Engineer: The target is the transketolase C-terminal domain-containing protein from Verrucomicrobiaceae. Target sequence: MTVPIGTAEVKREGSDVSLIAHGRCVIVALEAAKELEDKHGIKAEVVDLRSIRPLDEETILKSVAKTNRAVLVDESKPFCGISSQIATMIQEKAFDDLDAPIKRVTSIDAPAIYSPPVEKEQIPNVSRVVDMVQSLG
The starting binder, a 93-residue minibinder: SPFSEEELEKLLEKLKPYPNVAEFLRQAHEHAKKRAEEDFEKTGDKEKYKKVVEKFRELLEKLRELLEKGEDFKKSAMKNIRTFGREIREILQ

Structure prediction before any mutation:
């Protein structure tokens, strides 16, 4: 038996958009995918990266080639974290498969946090992912 | 600038009402520039590099024309940007 290289896993198959995530963001993406299908008829594929070093580029690119749309879900701040690296990789290697721009749902860079609507604004949540996917048309 | 960065920035300013078009165009520009530079480093083929630059300039002019017409701009613009990506693949293969 060969040892699996740190490989990504398709946790939910879809045809309309790829939701690419790791860690707890996979749970958010799966809940968003269910809402997208139940309420909007959008079949989202959920790619669980599982490991980010090494990054399984092949699984990501296969998903994007099928769905033609990518939304990255990452709890890091906008200017850091793995999602910016993945977005660059998709842009460089699969731009001709895209029907819409690559989008990222990340944590909000907001130092003052005593605002009442903070939980929906600070970290990725289901409604932000659903809204982002719908913004692609 | 060889990839019309000044004209790109002027158009992006006009595309503020259409943020997804603006972002897709920016991604297309970065893709085209990276692919053309990599091809030139590998082959030294200046004519392919020039063709990619010309296609990007043509894309900017087409989007400007569509914006002036105003009719169904978002859908038409997104289609033109996608087509550009496929044209770059054909030039550089």
């Amino acid at each position: 038996m060969t040892v699996p290289i740190g490989t990504a896993e398709v946790k939910r198959e879809g045809s309309d958009v790829s939701l690419i995530a790791h860690g707890r963001c996979v749970i958010v993406a799966l809940e968003a995918a269910k809402e997208l299908e139940d309420k909007h008829g959008i079949k989202a594929e959920v790619v669980d990266l599982r490991s980010i070093r090494p990054l399984d580029e092949e699984t990501i690119l296969k998903s994007v080639a099928k769905t033609n749309r990518a939304v990255l879900v990452d709890e890091s701040k906008p200017f850091c974290g793995i999602s910016s690296q993945i977005a660059t990789m998709i842009q460089e290697k699969a731009f001709d498969d895209l029907d819409a721009p690559i989008k990222r749902v990340t944590s909000i860079d907001a130092p003052a946090i005593y605002s009442p609507p903070v939980e929906k604004e600070q970290i990725p949540n289901v409604s932000r992912v659903v809204d982002m996917v719908q913004s692609l048309g | 600038s060889p990839f019309s960065e000044e004209e790109l920035e002027k158009l992006l300013e006009k595309l503020k009402p259409y943020p997804n078009v603006a972002e897709f165009l920016r991604q297309a520009h970065e893709h085209a520039k990276k692919r053309a530079e990599e091809d030139f480093e590998k082959t030294g083929d200046k004519e392919k590099y020039k063709k990619v630059v010309e296609k990007f300039r043509e894309l900017l002019e087409k989007l400007r024309e569509l914006l002036e017409k105003g009719e169904d701009f978002k859908k038409s613009a997104m289609k033109n940007i996608r087509t550009f990506g496929r044209e770059i693949r054909e030039i550089l293969q």
Nothing here is measured: the structures are predicted, and each call of better or worse binding rests on how the interface scores in them. The first variant carries three mutations: Glu23 to Ile on the second helix, and Arg82 to Gln and Arg89 to Val on the fourth. How does it do?

Analyst: Its predicted affinity is far lower, so the start remains the working design. Glu23 packs on the target's Pro101, while Arg82 and Arg89 form salt bridges with its Asp99 and Asp96. The variant has no reliable predicted pose. Losing two positive charges that face acids is a likely cause, though the three mutations can't be separated.

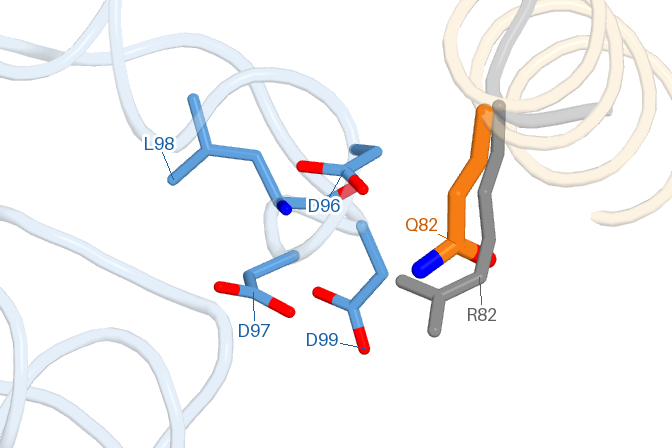
Arg82 to Gln, with the old side chain in gray, the new one in orange and the target's Asp96, Asp97, Leu98 and Asp99 in blue. The close-ups each come from a single predicted structure, whose polar contacts are dashed; the text follows the consensus of the predictions, so the two can differ.

Engineer: Next, three mutations on the second helix: Phe24 to Tyr, Gln27 to Arg and Arg35 to Lys.

Analyst: The predicted effect is strongly negative, and the working design is unchanged. Phe24 lies across the target's Phe95, Leu98, Asp99, Ala100 and Pro101. Gln27 packs on Gln91, Phe95, Pro101 and Ile102 and hydrogen-bonds to the backbone of Ile102. Arg35 only grazes Glu92, and Lys keeps its charge. The model can't place this variant confidently; perhaps Tyr's hydroxyl or Arg's bulk and charge suits these contacts poorly.

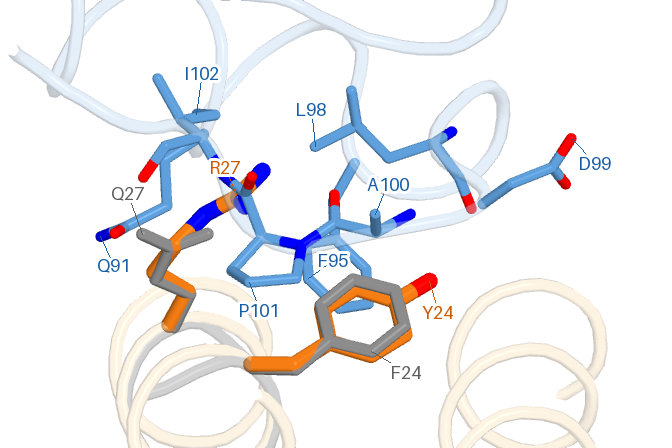
Phe24 to Tyr and Gln27 to Arg, laid onto the earlier design's pose, near the target's Gln91, Phe95, Leu98, Asp99, Ala100, Pro101 and Ile102.

Engineer: What about three lysines: Asn20 to Lys and Gln27 to Lys on the second helix, and Gly85 to Lys on the fourth?

Analyst: This variant is predicted to bind much worse, so it is set aside. Asn20 packs on the target's Pro101 and hydrogen-bonds to Lys103 and to the backbone of Ser135. Gly85 sits lightly against Phe95 and Asp96. No dependable pose emerges for the variant. A lysine at position 20 probably meets repulsion from Lys103, but its share of the loss is unknown.

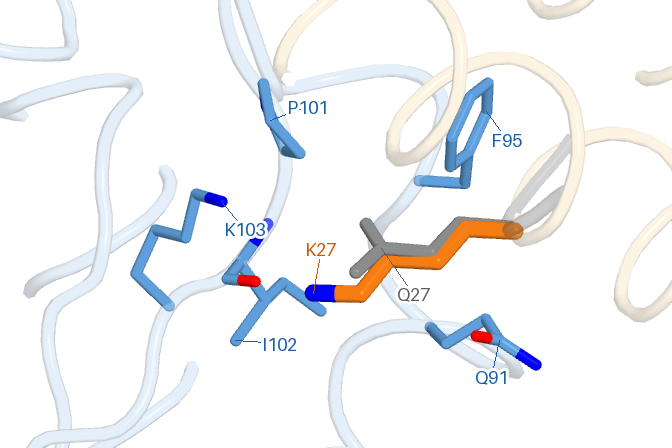
Gln27 to Lys, laid onto the earlier design's pose, near the target's Gln91, Phe95, Pro101, Ile102 and Lys103.

Engineer: Now Pro2 to Glu in the N-terminal loop, with Asn20 to Asp and Ala28 to Ser on the second helix.

Analyst: Predicted affinity is again far lower, and the working design stands. Pro2 has no steady contact with the target, Asn20 has the contacts just described, and Ala28 packs on Phe95. The predicted pose is lost. Asp at 20 could in principle pair with Lys103, so charge alone doesn't explain the result, and the contacts don't settle it.

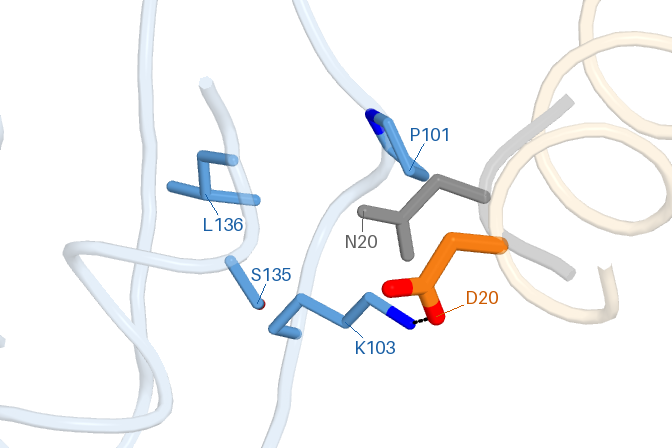
Asn20 to Asp, near the target's Pro101, Lys103, Ser135 and Leu136.

Engineer: Then Ala28 to Gly and Lys34 to Arg on the second helix, plus Ser76 to Asp on the fourth.

Analyst: This variant is predicted to bind better, and it becomes the working design. Lys34 packs on the target's Glu92; Arg34 keeps that packing and adds a salt bridge, which may contribute to the gain. Gly28 gives up most of Ala28's contact with Phe95, and position 76 touches nothing before or after. Unchanged His31 gains a hydrogen bond to the backbone of Glu92. No single mutation can claim the credit.

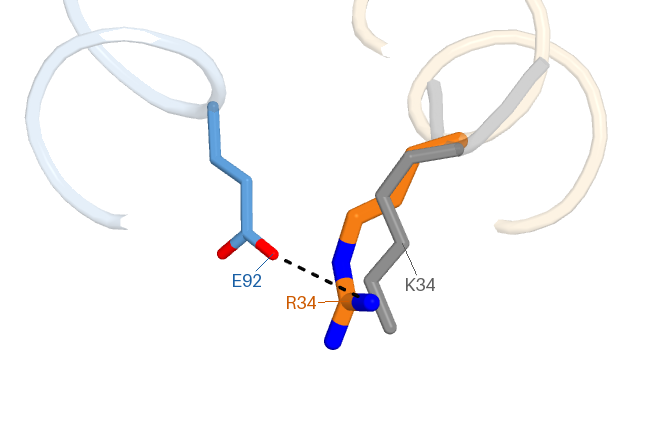
Lys34 to Arg, near the target's Glu92.

Engineer: On that design, try Gln27 to Leu, Arg34 to Gln and Gly85 to Lys.

Analyst: The predicted effect is strongly negative, so all three are dropped. Leu27 keeps only Phe95 of Gln27's contacts, and Gln34 loses Glu92 altogether. Lys85 does gain packing on Phe95 and Asp96 and hydrogen bonds to the backbone of Phe95 and Leu98, and Arg86 forms a salt bridge with Asp97. His31, however, loses its backbone hydrogen bonds to Gln91 and Glu92. The new contacts apparently don't make up for the lost polar ones.

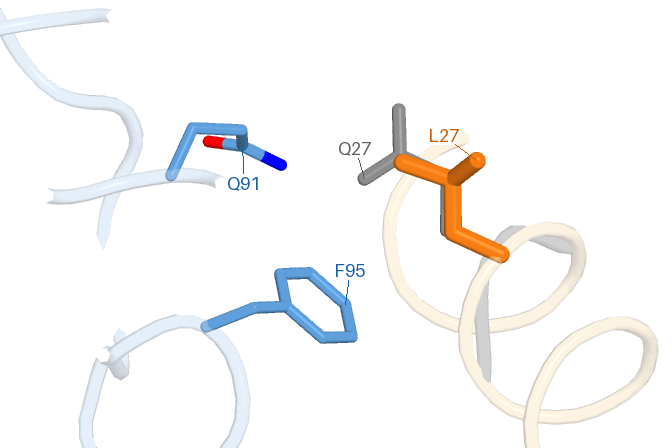
Gln27 to Leu, with the old binder laid onto the new pose, near the target's Gln91 and Phe95.

Engineer: How about Glu23 to Tyr on the second helix, with Gly85 to Tyr and Arg86 to Leu on the fourth?

Analyst: Much worse predicted binding; the working design holds. There, Glu23 packs on the target's Pro101 and Lys103 and forms a salt bridge with Lys103. Gly85 and Arg86 make only slight contact, both with Asp96 and Gly85 also with Phe95. The variant's pose can't be trusted. Tyr can't replace Glu23's negative charge, a plausible part of the loss.

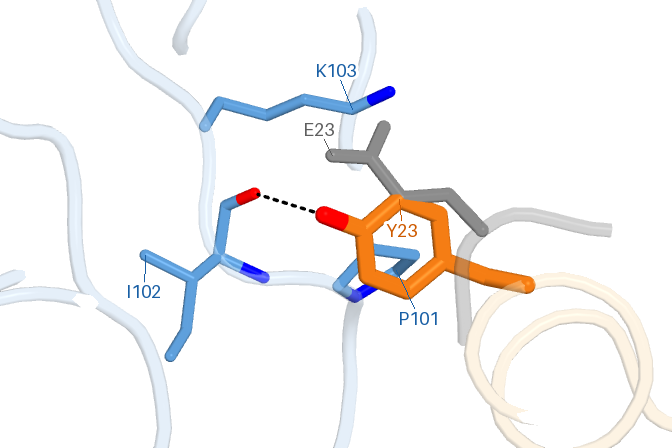
Glu23 to Tyr, near the target's Pro101, Ile102 and Lys103.

Engineer: And Glu23 to Ile, Arg34 to Val and Arg89 to Met together?

Analyst: Predicted affinity drops sharply, and nothing is carried forward. Each mutation swaps a charged residue for an uncharged one where the working design has a salt bridge: Glu23 with Lys103, Arg34 with Glu92, Arg89 with Asp96. The prediction finds no firm pose, and losing all three charge pairs is the likeliest reason.

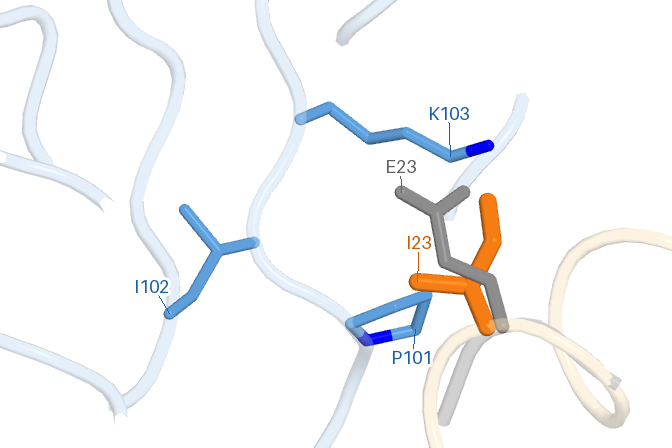
Glu23 to Ile, laid onto the earlier design's pose, near the target's Pro101, Ile102 and Lys103.

Engineer: Next come Ser4 to Gly in the N-terminal loop, Val53 to Ala on the third helix and Lys74 to Glu on the fourth.

Analyst: Predicted affinity is higher, and this variant is the new working design. Positions 4 and 53 have no steady target contact before or after. Lys74 brushes the target's Ser135, and Glu74 doesn't reach it steadily. The contacts therefore don't explain the gain, and it can't be assigned to any one mutation.

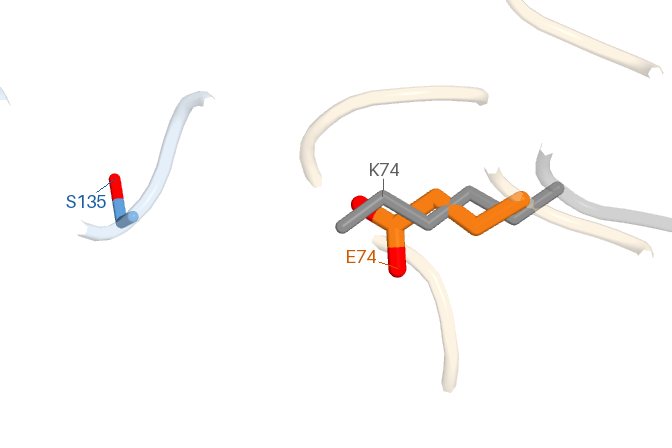
Lys74 to Glu, near the target's Ser135.

Engineer: What if Gly28 becomes Ser, Arg34 becomes Lys and Ala53 returns to Val?

Analyst: It is predicted to bind far worse, so the working design keeps Gly28, Arg34 and Ala53. Ser28 packs on Phe95, where Gly28 makes only light contact. Lys34 keeps the salt bridge with Glu92 but loses the packing. Position 53 still touches nothing. Elsewhere, Gln27 loses its packing on Ile102 and Ile81 its packing on Phe95. Ser28's extra size may disturb these neighbors, though the contact changes look small for so large a drop.

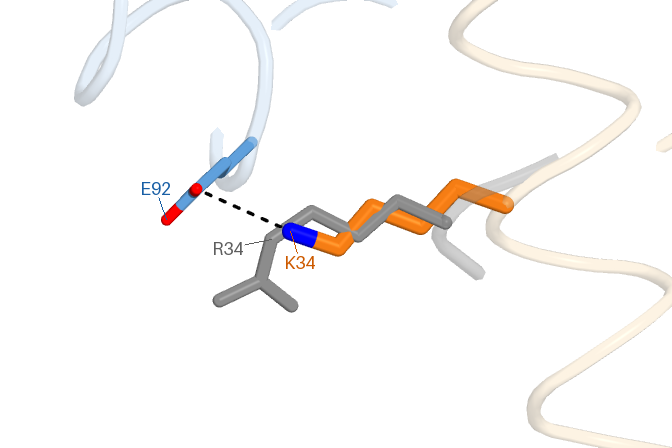
Arg34 to Lys, near the target's Glu92.

Engineer: Phe24 to Thr, Gln27 to Asn and Arg82 to Phe?

Analyst: The predicted effect is strongly negative, and the working design stays. The binder takes up a different pose. Thr24 packs on the target's Gln134 and hydrogen-bonds to its backbone, Asn27 hydrogen-bonds to the backbone of Ser135, and Phe82 packs on Asp16, Ile42 and Arg69 instead of Asp99. Thr is probably too small to replace Phe24's broad contact.

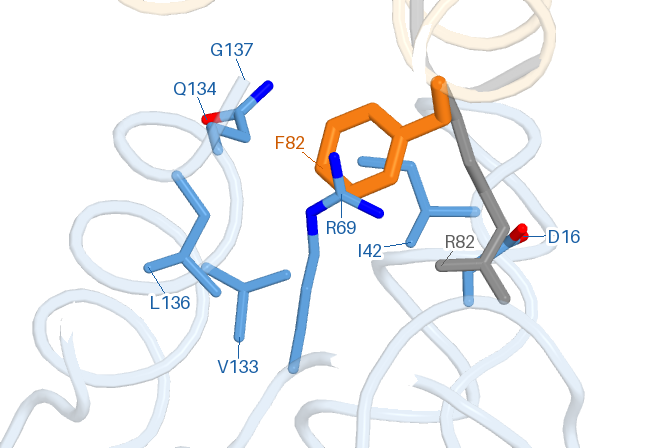
Arg82 to Phe, with the old binder laid onto the new pose, near the target's Asp16, Ile42, Arg69, Val133, Gln134, Leu136 and Gly137.

Engineer: Staying on the fourth helix: Glu74 to Tyr, Ile81 to Leu and Arg89 to Gln.

Analyst: Predicted affinity is much lower; none of these is kept. Glu74 has no steady contact, Ile81 packs on the target's Phe95, and Arg89 pairs with Asp96. The variant gets no convincing pose. Gln89 lacks the charge to pair with Asp96, which may matter most, but the mutations aren't tested apart.

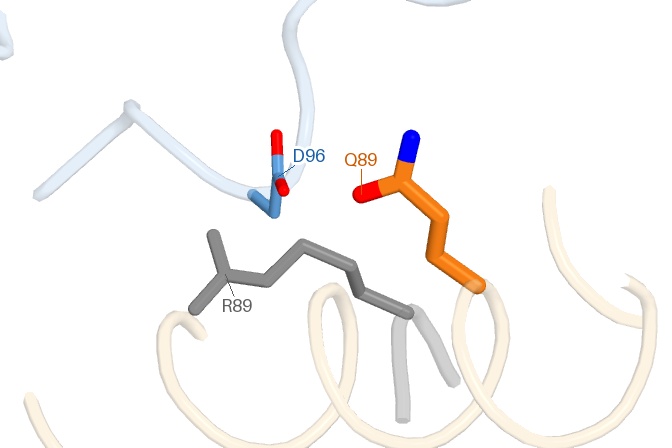
Arg89 to Gln, near the target's Asp96.

Engineer: Now Asn20 to Lys, Gln27 to Leu and Arg34 to Glu on the second helix.

Analyst: Far worse predicted binding, with the working design unchanged. All three replaced residues make hydrogen bonds or salt bridges: Asn20 with Lys103 and Ser135, Gln27 with Ile102, Arg34 with Glu92. The model offers no credible pose. Lys20 near Lys103 and Glu34 near Glu92 both place like charges together, a probable source of repulsion.

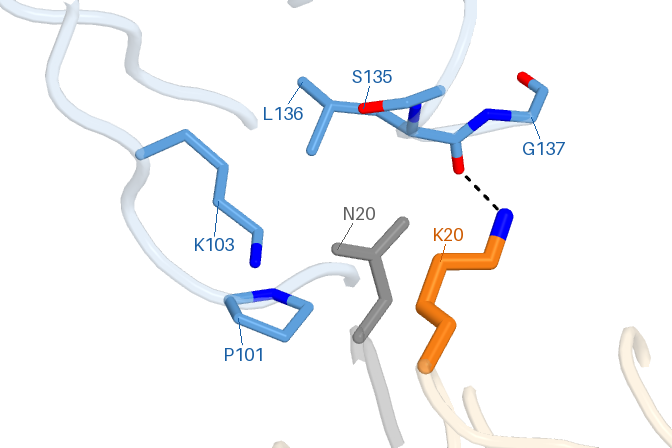
Asn20 to Lys, near the target's Pro101, Lys103, Ser135, Leu136 and Gly137.

Engineer: Asn20 to Leu, Glu23 to Arg and His31 to Tyr?

Analyst: This one, too, is predicted to bind far worse and is discarded. His31 packs on the target's Phe95 and hydrogen-bonds to the backbone of Gln91; Asn20 and Glu23 both engage Pro101 and Lys103. The pose is no longer predicted with confidence. Arg23 reverses the charge facing Lys103, which likely contributes.

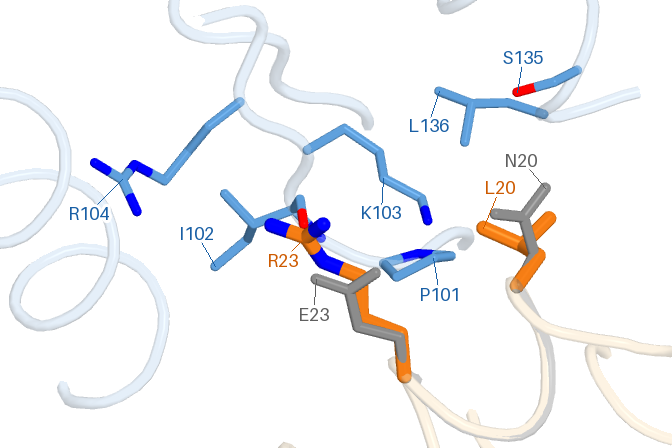
Glu23 to Arg and Asn20 to Leu, laid onto the earlier design's pose, near the target's Pro101, Ile102, Lys103, Arg104, Ser135 and Leu136.

Engineer: Then Glu30 to Ile, Arg34 to Met and Arg82 to Lys.

Analyst: Predicted affinity is lower, though not drastically, and the working design remains. Ile30 packs on the target's Gln91 but loses Glu30's hydrogen bond. Met34 still packs on Glu92, without the salt bridge. Lys82 keeps its packing on Asp99 and gains a salt bridge. That gain seemingly doesn't offset the polar contacts lost at 30 and 34.

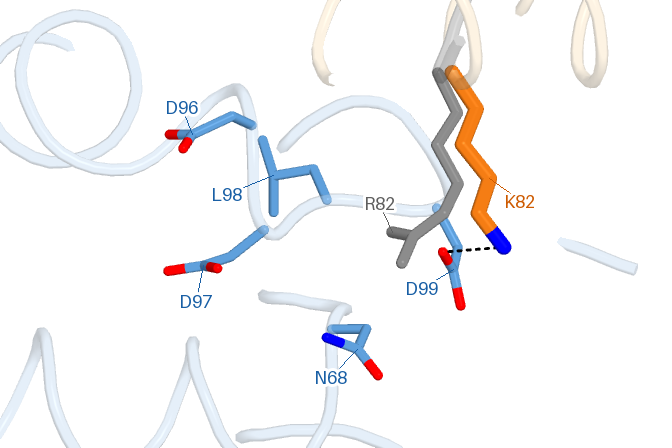
Arg82 to Lys, near the target's Asn68, Asp96, Asp97, Leu98 and Asp99.

Engineer: Phe24 to Tyr, Glu30 to Gln and Arg82 to Tyr?

Analyst: The predicted effect is strongly negative, so the working design is kept. Phe24 covers Phe95 and the Leu98 to Pro101 stretch, Glu30 hydrogen-bonds to Gln91, and Arg82 packs on Asp99. No trustworthy pose results. Tyr82 removes a positive charge beside Asp99, one possible factor among three.

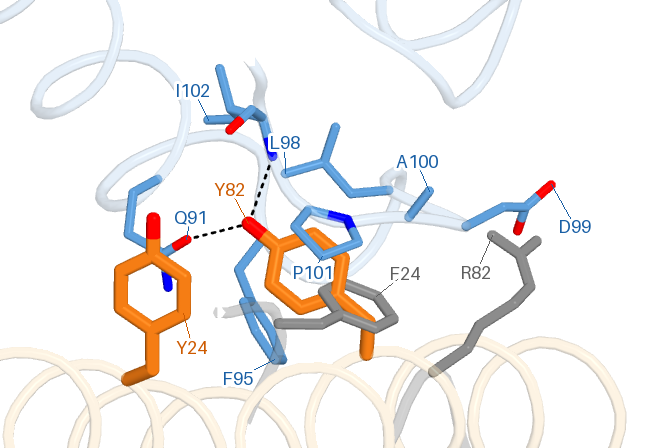
Arg82 to Tyr and Phe24 to Tyr, near the target's Gln91, Phe95, Leu98, Asp99, Ala100, Pro101 and Ile102.

Engineer: What about Asn20 to Lys, Gln27 to Glu and Gly85 to Lys?

Analyst: Predicted affinity is far lower, and the mutations go no further. Asn20 and Gln27 lose their places in a well-defined interface, and Gly85 its light contact with Phe95 and Asp96, because the new pose is too uncertain to read. Glu27 is close to Gln27 in size, so its negative charge may be what suits the site poorly.

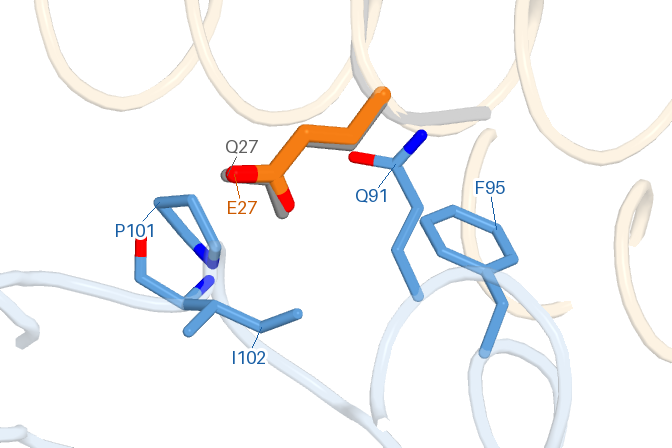
Gln27 to Glu, laid onto the earlier design's pose, near the target's Gln91, Phe95, Pro101 and Ile102.

Engineer: Gly28 to Val, Glu30 to Ser and His31 to Thr, all on the second helix?

Analyst: Much worse predicted binding, so the working design stands. Val28 still only skims Phe95. Ser30 loses the hydrogen bond to Gln91, while Thr31 packs on Phe95 and hydrogen-bonds to Gln91, no longer to its backbone. Nearby, Phe24 and Gln27 lose their packing on Phe95, and Gln27 also loses Ile102. Val28's bulk may push these neighbors away.

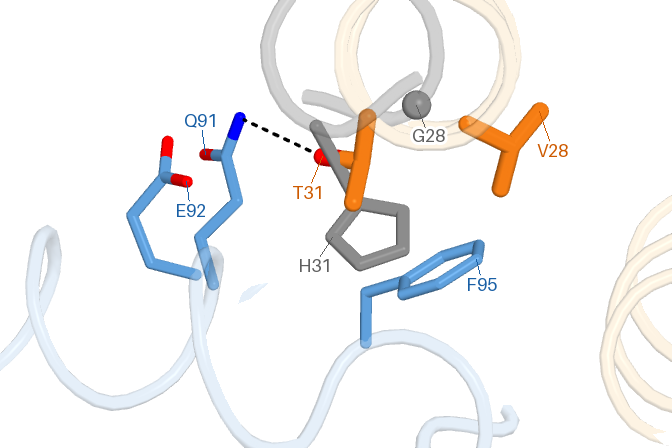
His31 to Thr and Gly28 to Val, near the target's Gln91, Glu92 and Phe95.

Engineer: And Gln27 to Glu, Glu30 to Asp and Ile81 to Tyr?

Analyst: Predicted to bind far worse, and not adopted. Gln27 and Glu30 both contact Gln91, and Ile81 packs on Phe95. The variant yields no secure pose. Asp30 keeps the charge but is shorter, and Tyr81 is much bulkier than Ile, so poor fit is a reasonable guess.

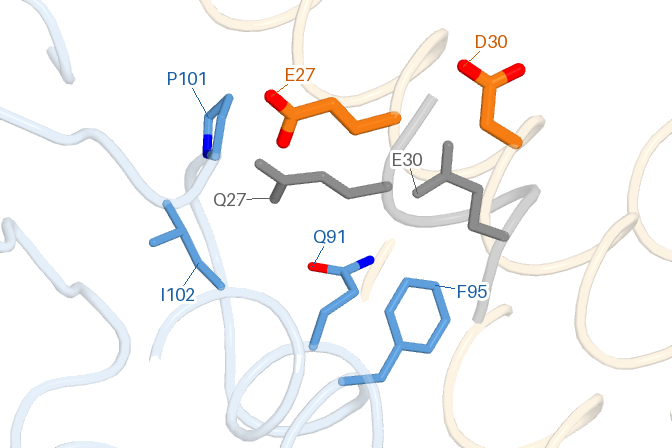
Gln27 to Glu and Glu30 to Asp, near the target's Gln91, Phe95, Pro101 and Ile102.

Engineer: Which design is best overall?

Analyst: The one with Gly4, Gly28, Arg34, Ala53, Glu74 and Asp76, whose predicted affinity is far higher than the start's. Its sequence: SPFGEEELEKLLEKLKPYPNVAEFLRQGHEHAKRRAEEDFEKTGDKEKYKKVAEKFRELLEKLRELLEKGEDFEKDAMKNIRTFGREIREILQ

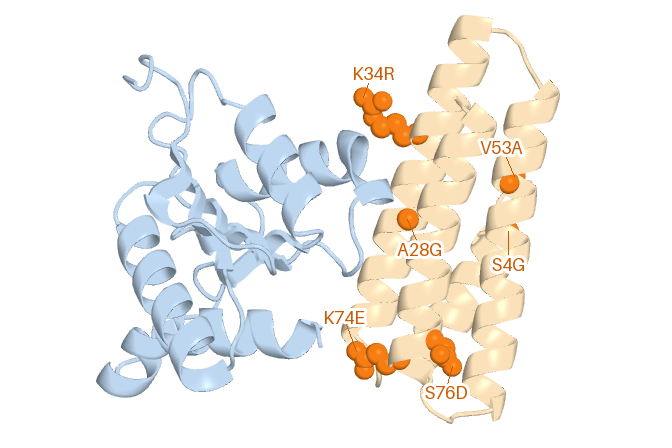
The whole final complex, with the target in pale blue, the binder in pale orange and the side chains that differ from the start as orange spheres.

Engineer: So what does this target want from a binder?

Analyst: The predictions favor a second helix that carries most of the interface, with the fourth in support. Phe24 supplies a broad aromatic face for Phe95 and the loop from Leu98 to Pro101; variants with Tyr or Thr there all do far worse. Asn20 and Gln27 favor neutral, polar side chains that both pack and hydrogen-bond. Charged or greasy replacements appear only in much weaker variants, as does the shorter Asn at 27.

Charge should complement the target: an acid at 23 for Lys103, and arginines at 34 and 89 for Glu92 and Asp96. Arg82 lies by Asp99, but Lys there forms a salt bridge in a variant that is still worse, so a charge pair alone guarantees nothing. Glu30 and His31 serve Gln91 and its backbone, and Ile81 adds apolar packing on Phe95.

What to avoid is bulk at 28, where Gly is in the best design and Ser and Val are in weaker ones, and probably Lys or Tyr at 85. The doubt is that mutations always came in threes, so these are patterns across variants, not proven effects of single residues. The gains that came with changes at 4, 53, 74 and 76 have no explanation in the contacts.